# A minibinder for elongation factor Ts

The binder covers two patches of elongation factor Ts from the Patescibacteria group: a helical surface near the N-terminus, where aliphatic and basic side chains mingle, and a partly hydrophobic surface formed by a later helix and neighbouring loops. All structures and outcomes described here are computed, and none has been measured.

Target sequence: MMVSIDQLKQLREATGISIAECKKALIEAKGDLEKAKEILKKWGKEFAQKQSGRKAREGIVATYLHPNQKIGVILELNCETDFVAKSEDFQNLAHELCLQIASMNPPDTDSLFLQPWIKDETKTVKELMESYVAKFGENILIKKFNRYEI

Starting binder, with 91 residues in four helices: PSEEEKRFLKLVERLEKLIEELERKSIDDIDLIMRAMRVVDFLFFFMEEDEEAKKVKEEINKVNDPEKLVKLFKKFLEVAKEFYRKKYLSQ

Here is the predicted structure of the unmutated complex.
Amino acid sequence: MMVSIDQLKQLREATGISIAECKKALIEAKGDLEKAKEILKKWGKEFAQKQSGRKAREGIVATYLHPNQKIGVILELNCETDFVAKSEDFQNLAHELCLQIASMNPPDTDSLFLQPWIKDETKTVKELMESYVAKFGENILIKKFNRYEI
Amino acid sequence: PSEEEKRFLKLVERLEKLIEELERKSIDDIDLIMRAMRVVDFLFFFMEEDEEAKKVKEEINKVNDPEKLVKLFKKFLEVAKEFYRKKYLSQ
């Protein structure tokens, strides 16, 4: 089944989710746009639930203020040890996530995980998180974020 | 150069590369087209007050024909390069 540009544009506007995930959902939904949206919600929720069930008691609070001073983000990013929490790589990850949230305005963590990463659109935020988990050998959890816009 | 400037330039280069791939491989490659649209979205986040960028972005939203979209991506790329020059290069 061929997926059309129009269908992908509609899913992009509705969800902000990566092209790869949108294509998979449309194929599974046999071209049904509303069914594809439900499938994408399910996949994001499943990953977010898996993340929230893990223990990570260390971490940082990170912030981002867009240069126009009309968009701000605050994020709690957790890990297992103080050593990782203090590391430059972990703090860089937190900054990248704040920028992602500021730019793509995900309504919740479910949607955030399926968004294409602003730095490399071939990867989702989920894949970014997984690469850092592999790098640190520790569980990493996006605990909470808020985006404020005026 | 600031982190914002470095990020913007990488996005410009990414869009340019995607346009080249579309012209080299297949102008109607849906995956490449949608990736280019996403990079345009990322660039626009940093160009939100540029009136020409707004106009081109609106045209991209209305069009589904691959050849027309690639022309609009090229137009947006030119606008982004001019924005970069004005904002970051002092010219």

Each candidate carries substitutions in the binder and is compared with the incumbent, the best design so far.

## M to W at position 34, R to M at 38, L to I at 69

Binder M34 rests against target L8, K9 and I19. R38, also in helix 2, meets target R12, G16, M104, P116 and the I17 backbone, while L69 touches target I5.

Against the incumbent, the candidate's predicted hold is neither firmer nor looser, so it is set aside. W34 trades target K9 for R12, and I69 keeps I5. M38 removes a positive charge beside target R12 but loses a backbone hydrogen bond, effects that may cancel.

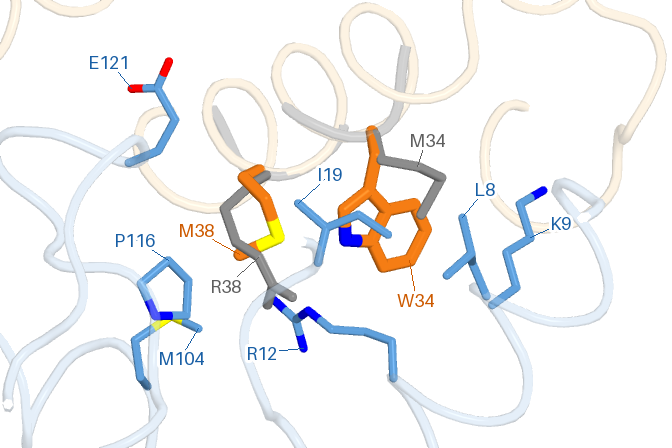
Binder R to M at 38 and M to W at 34 near target R12, I19 and P116, with old side chains gray, new ones orange and target residues blue. The close-ups each come from a single predicted structure, whose polar contacts are dashed; the description keeps to bonds found in a majority of the models.

## E to M at position 48, K to Y at 87

Binder E48, in a loop, hydrogen-bonds to target N68; K87 has no persistent contact.

This candidate's computed binding is stronger, and it becomes the incumbent. M48 lies against target I71, while Y87 stays uninvolved. The new hydrophobic contact is a plausible cause, though neither substitution is tested alone.

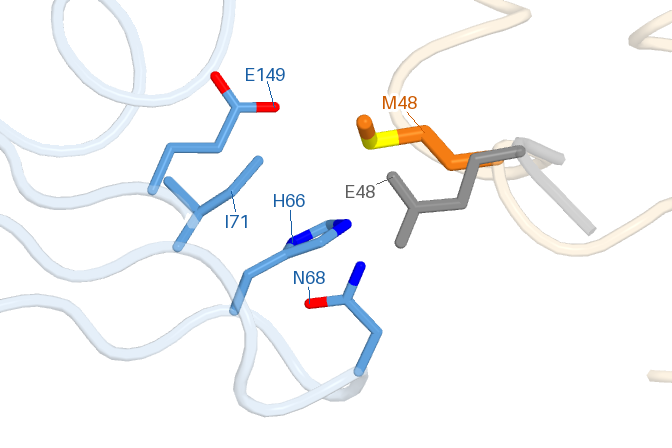
E to M at position 48, with target H66, N68 and I71.

## V to Y at position 39, F to S at 42, F to N at 45

In binder helix 2, V39 grazes target E121, and F42 covers target M104, P116, W117, I118 and E121. F45 meets target L99, A102, S103 and H66, with a backbone hydrogen bond to H66.

According to the prediction, these substitutions make the binder far worse at holding the target, and they are discarded. The candidate cannot be placed reliably on the target. Small polar residues probably cannot replace the surface buried by the aromatic rings, although the bulkier Y39 may contribute.

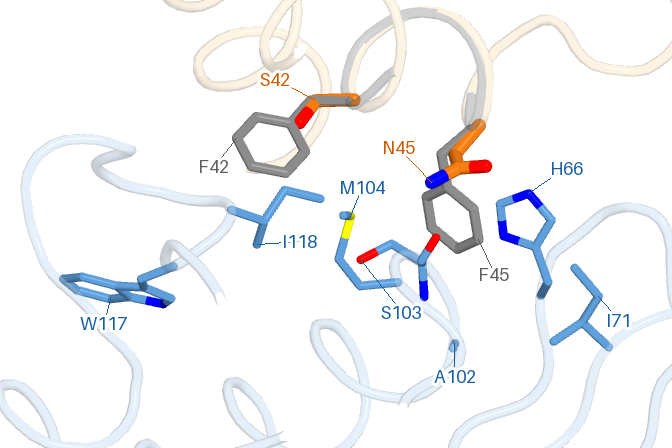
F to N at 45 and F to S at 42, overlaid on the earlier pose, with target H66, M104 and W117.

## R to Q at position 7, I to A at 60, L to K at 69

Binder R7, in helix 1, forms a salt bridge with target E96 and touches L99. I60 makes a backbone hydrogen bond with target K9, and L69 meets target I5.

Following these substitutions, the binder is expected to bind less tightly, and the incumbent stays. Q7 shifts to target K119, A60 loses contact, and K69 brings positive charge near target K9. Binder I33 and M37 also lose their packing, suggesting that the N-terminal patch is disturbed.

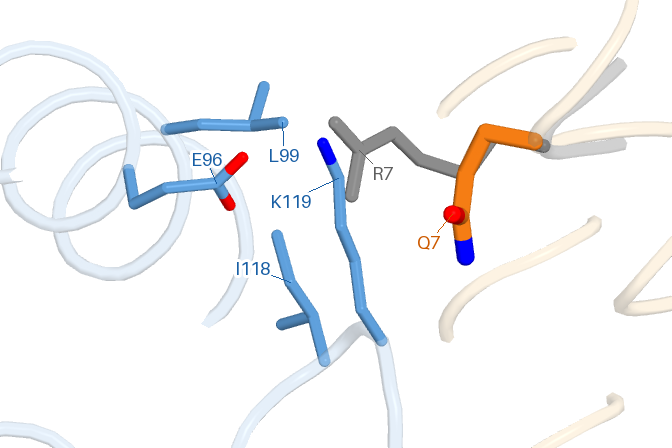
R to Q at position 7, with target E96, L99 and K119.

## F to Y at position 46, E to N at 49

Binder F46 sits against target I118, while loop residue E49 touches and hydrogen-bonds to target N68.

Put simply, the pair makes the modelled binder stick less tightly, and it is dropped. Y46 only brushes target H66 and I118, and N49 scarcely reaches N68. The added hydroxyl may fit poorly, or the shorter side chain may cost a useful hydrogen bond.

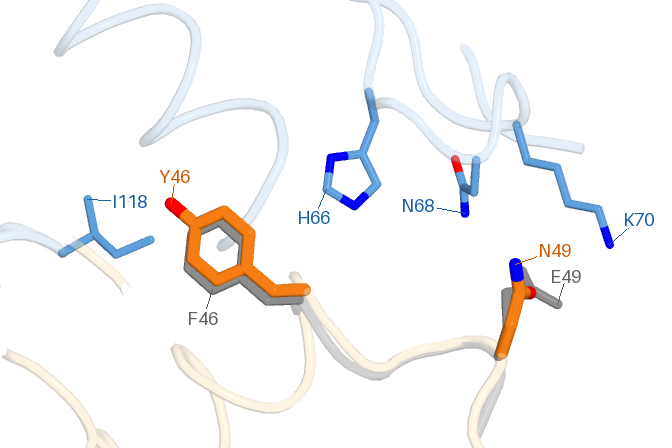
F to Y at 46 and E to N at 49, with target H66, N68 and I118.

## K to G at position 10, I to L at 33, N to D at 61

Binder K10 has no lasting contact, I33 meets target I5, and N61, in helix 3, makes a backbone hydrogen bond with target K9.

The predicted hold is firmer than the incumbent's, and all three substitutions are kept. D61 preserves the hydrogen bond and adds a salt bridge with target R12; L33 only skims target I5, and G10 makes no contact. An acid beside this basic patch is the likeliest explanation.

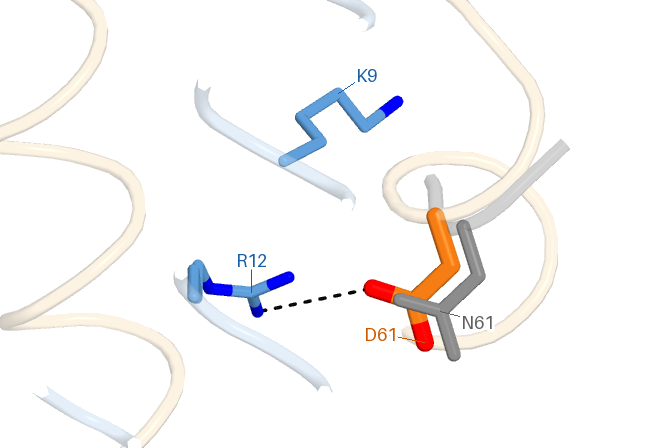
N to D at position 61, with target K9 and R12.

## F to Y at position 46, D to N at 61

Binder F46 contacts target I118, and D61 engages target K9 and R12.

Here the computed binding is weaker than the incumbent's, so neither substitution is retained. Y46 again makes only glancing contact, and N61 loses the salt bridge. The result fits a preference for aspartate, but tyrosine appears in an earlier weaker candidate and could equally be responsible.

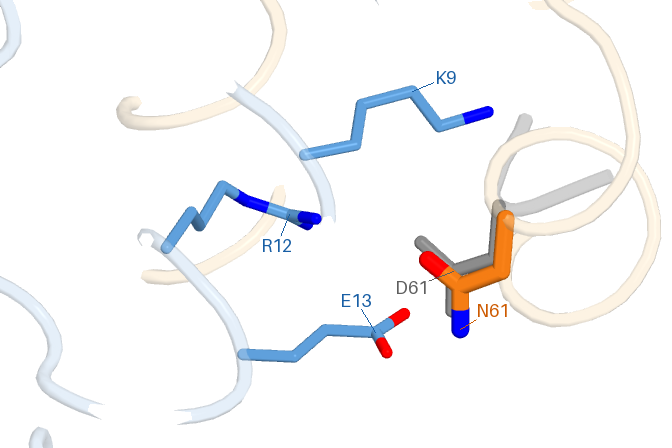
D to N at position 61, with target K9, R12 and E13.

## E to D at position 4, R to Q at 38

Binder E4 grazes target P67. R38 lies against target G16, P116 and the like-charged R12, and hydrogen-bonds to the I17 backbone.

The prediction makes this binder no better or worse at holding the target, leaving the incumbent in place. D4 loses contact, and Q38 keeps only target P116. Reduced repulsion may offset the lost interactions.

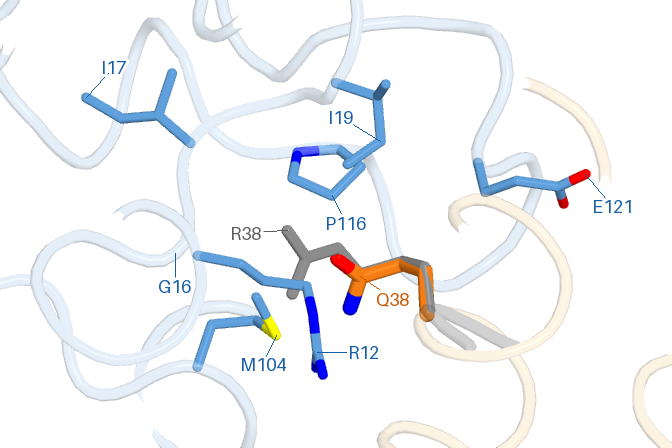
R to Q at position 38, with target R12, I17 and P116.

## L to G at position 18, F to Q at 42, M to L at 48

Binder L18 brushes target E121, F42 covers the target patch around W117, and M48 meets target I71.

With these substitutions, the binder is expected to bind less tightly, and they are rejected. Q42 offers only a hydrogen bond to target E121, L48 makes marginal contacts, and G18 makes none. As with serine, a polar residue at 42 probably leaves hydrophobic surface uncovered, though glycine could also destabilize helix 1.

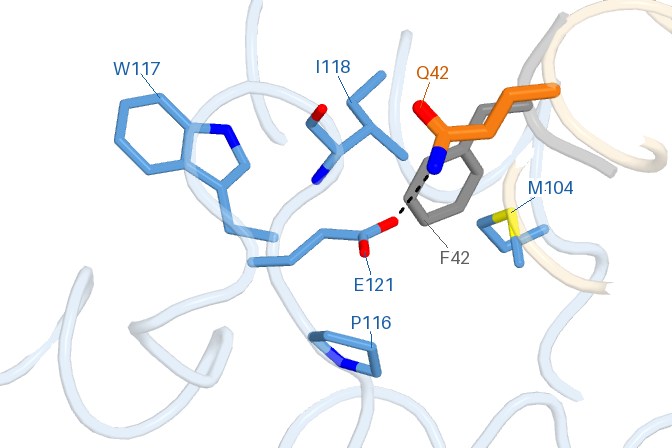
F to Q at position 42, with target M104, W117 and E121.

## M to L at position 37, L to M at 69

Binder M37 lies along target K9 and R12, while L69 now only skims target I5.

In short, the modelled binder sticks just as before, and the incumbent stands. L37 keeps the same partners, and M69 rests more fully on target I5. Both positions seem to tolerate a similar hydrophobic residue.

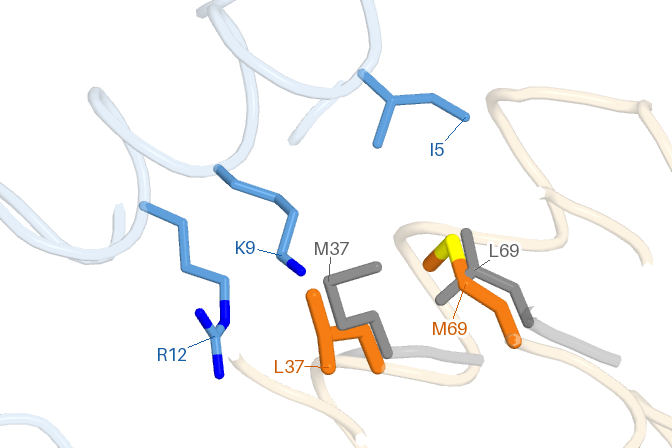
M to L at 37 and L to M at 69, with target I5, K9 and R12.

## I to L at position 30, V to I at 63

Binder I30 touches target I5, and loop residue V63 makes a backbone hydrogen bond with target K9.

The predicted hold matches the incumbent's, so the candidate is not adopted. L30 additionally reaches target L8, without evident benefit, and I63 keeps the hydrogen bond.

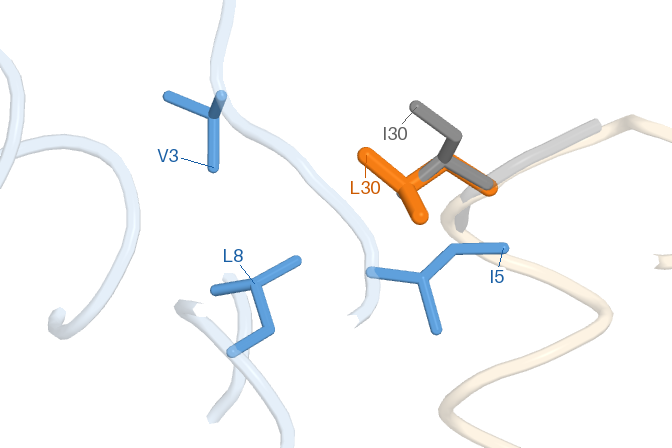
I to L at position 30, with target V3, I5 and L8.

## M to F at position 34, V to E at 63

Binder M34 meets target L8, K9 and I19, and V63 bonds to target K9.

Computed binding is on par with that of the incumbent, which remains. F34 extends to target I5 and R12, but, like tryptophan, brings no apparent gain. E63 preserves the hydrogen bond, as expected of a backbone interaction.

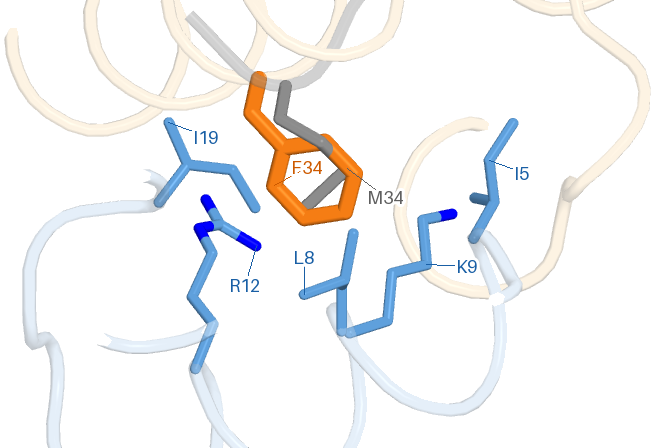
M to F at position 34, with target I5, L8 and I19.

## R to V at position 7, L to M at 69, K to E at 71

Binder R7 pairs with target E96 and touches L99, L69 grazes target I5, and K71 has no stable partner.

By prediction, these substitutions make the binder better at holding the target, and all are carried forward. V7 nestles against target L99 and I118, M69 meets target I5, and E71 stays uninvolved. Binder E3 gains a salt bridge with target K119, and binder R14 a hydrogen bond to the target's I118 backbone. Since M69 accompanied no gain earlier, hydrophobic packing at position 7, which glutamine did not reproduce, is the more plausible cause.

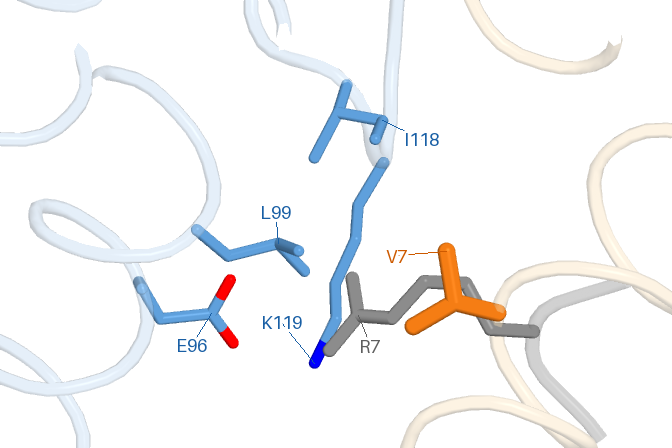
R to V at position 7, with target E96, L99 and I118.

## R to Q at position 38, K to D at 86

Binder R38 contacts target R12, I19, P116 and the I17 backbone; K86 has no persistent contact.

Following this pair, the binder is expected to bind more tightly, and it becomes the incumbent. Q38 touches only target P116, and D86 makes no contact. Binder R38 and K57 no longer set positive charge beside target R12, although the D61 salt bridge also disappears. Less repulsion may help, but Q38 gave no gain in its earlier setting, so the contacts do not fully explain the result.

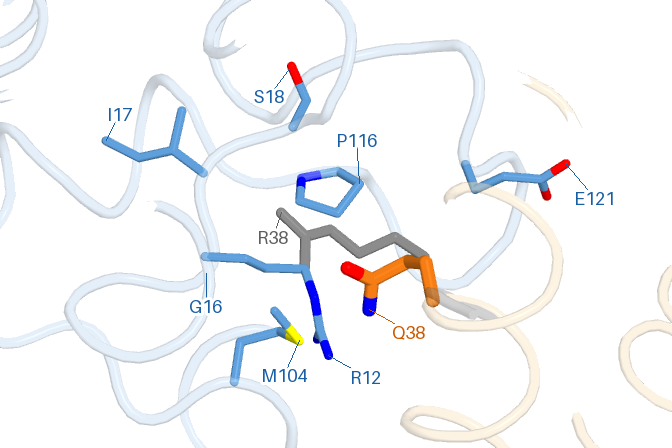
R to Q at position 38, with target R12, M104 and P116.

## P to M at position 1, E to K at 58, E to K at 82

None of these binder residues, at the N-terminus and in helices 3 and 4, steadily touches the target.

Put simply, the modelled binder sticks as it did before, and the incumbent is retained. The new residues also lie outside the interface, which probably explains the result.

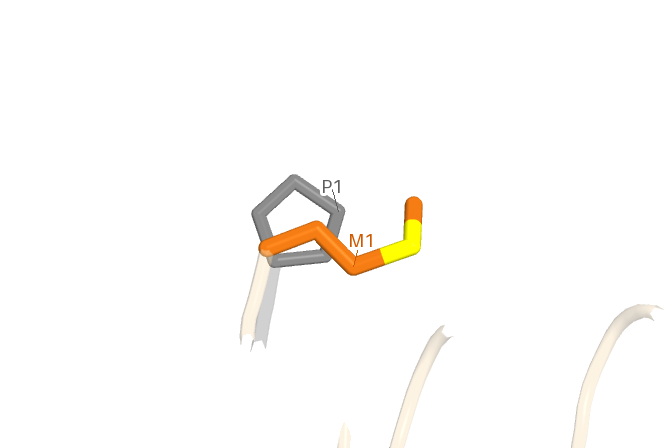
P to M at position 1, with no target residue close enough to draw.

## The resulting design and the target's preferences

The best design carries V7, G10, L33, Q38, M48, D61, M69, E71, D86 and Y87. Its predicted binding is far better than that of the starting binder, and its interface is modelled with confidence.

Final binder: PSEEEKVFLGLVERLEKLIEELERKSIDDIDLLMRAMQVVDFLFFFMMEDEEAKKVKEEIDKVNDPEKMVELFKKFLEVAKEFYRDYYLSQ

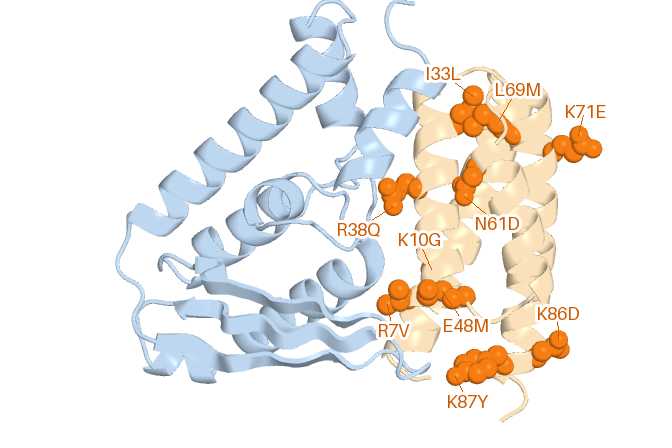
The final complex, with the target pale blue, the binder pale orange and substituted side chains as orange spheres.

The predictions favor an aromatic core on binder helix 2: F42 over target M104, P116, W117 and I118, F45 against target H66, A102 and S103, and F46 beside target I118. Hydrophobic V7 and M48 extend this core toward target I118 and I71.

At the N-terminal patch, they favor hydrophobic residues at binder positions 30, 34, 37 and 69, with latitude in shape. Binder D41 pairs with target R12, and backbone contacts at binder positions 60, 61 and 63 hold target K9. An acid at 61 and a neutral residue at 38 appear suitable.

Although no substitution is tested alone, the predictions argue against small or polar replacements at binder positions 42 and 45, tyrosine at 46, and added positive charge facing target K9 and R12.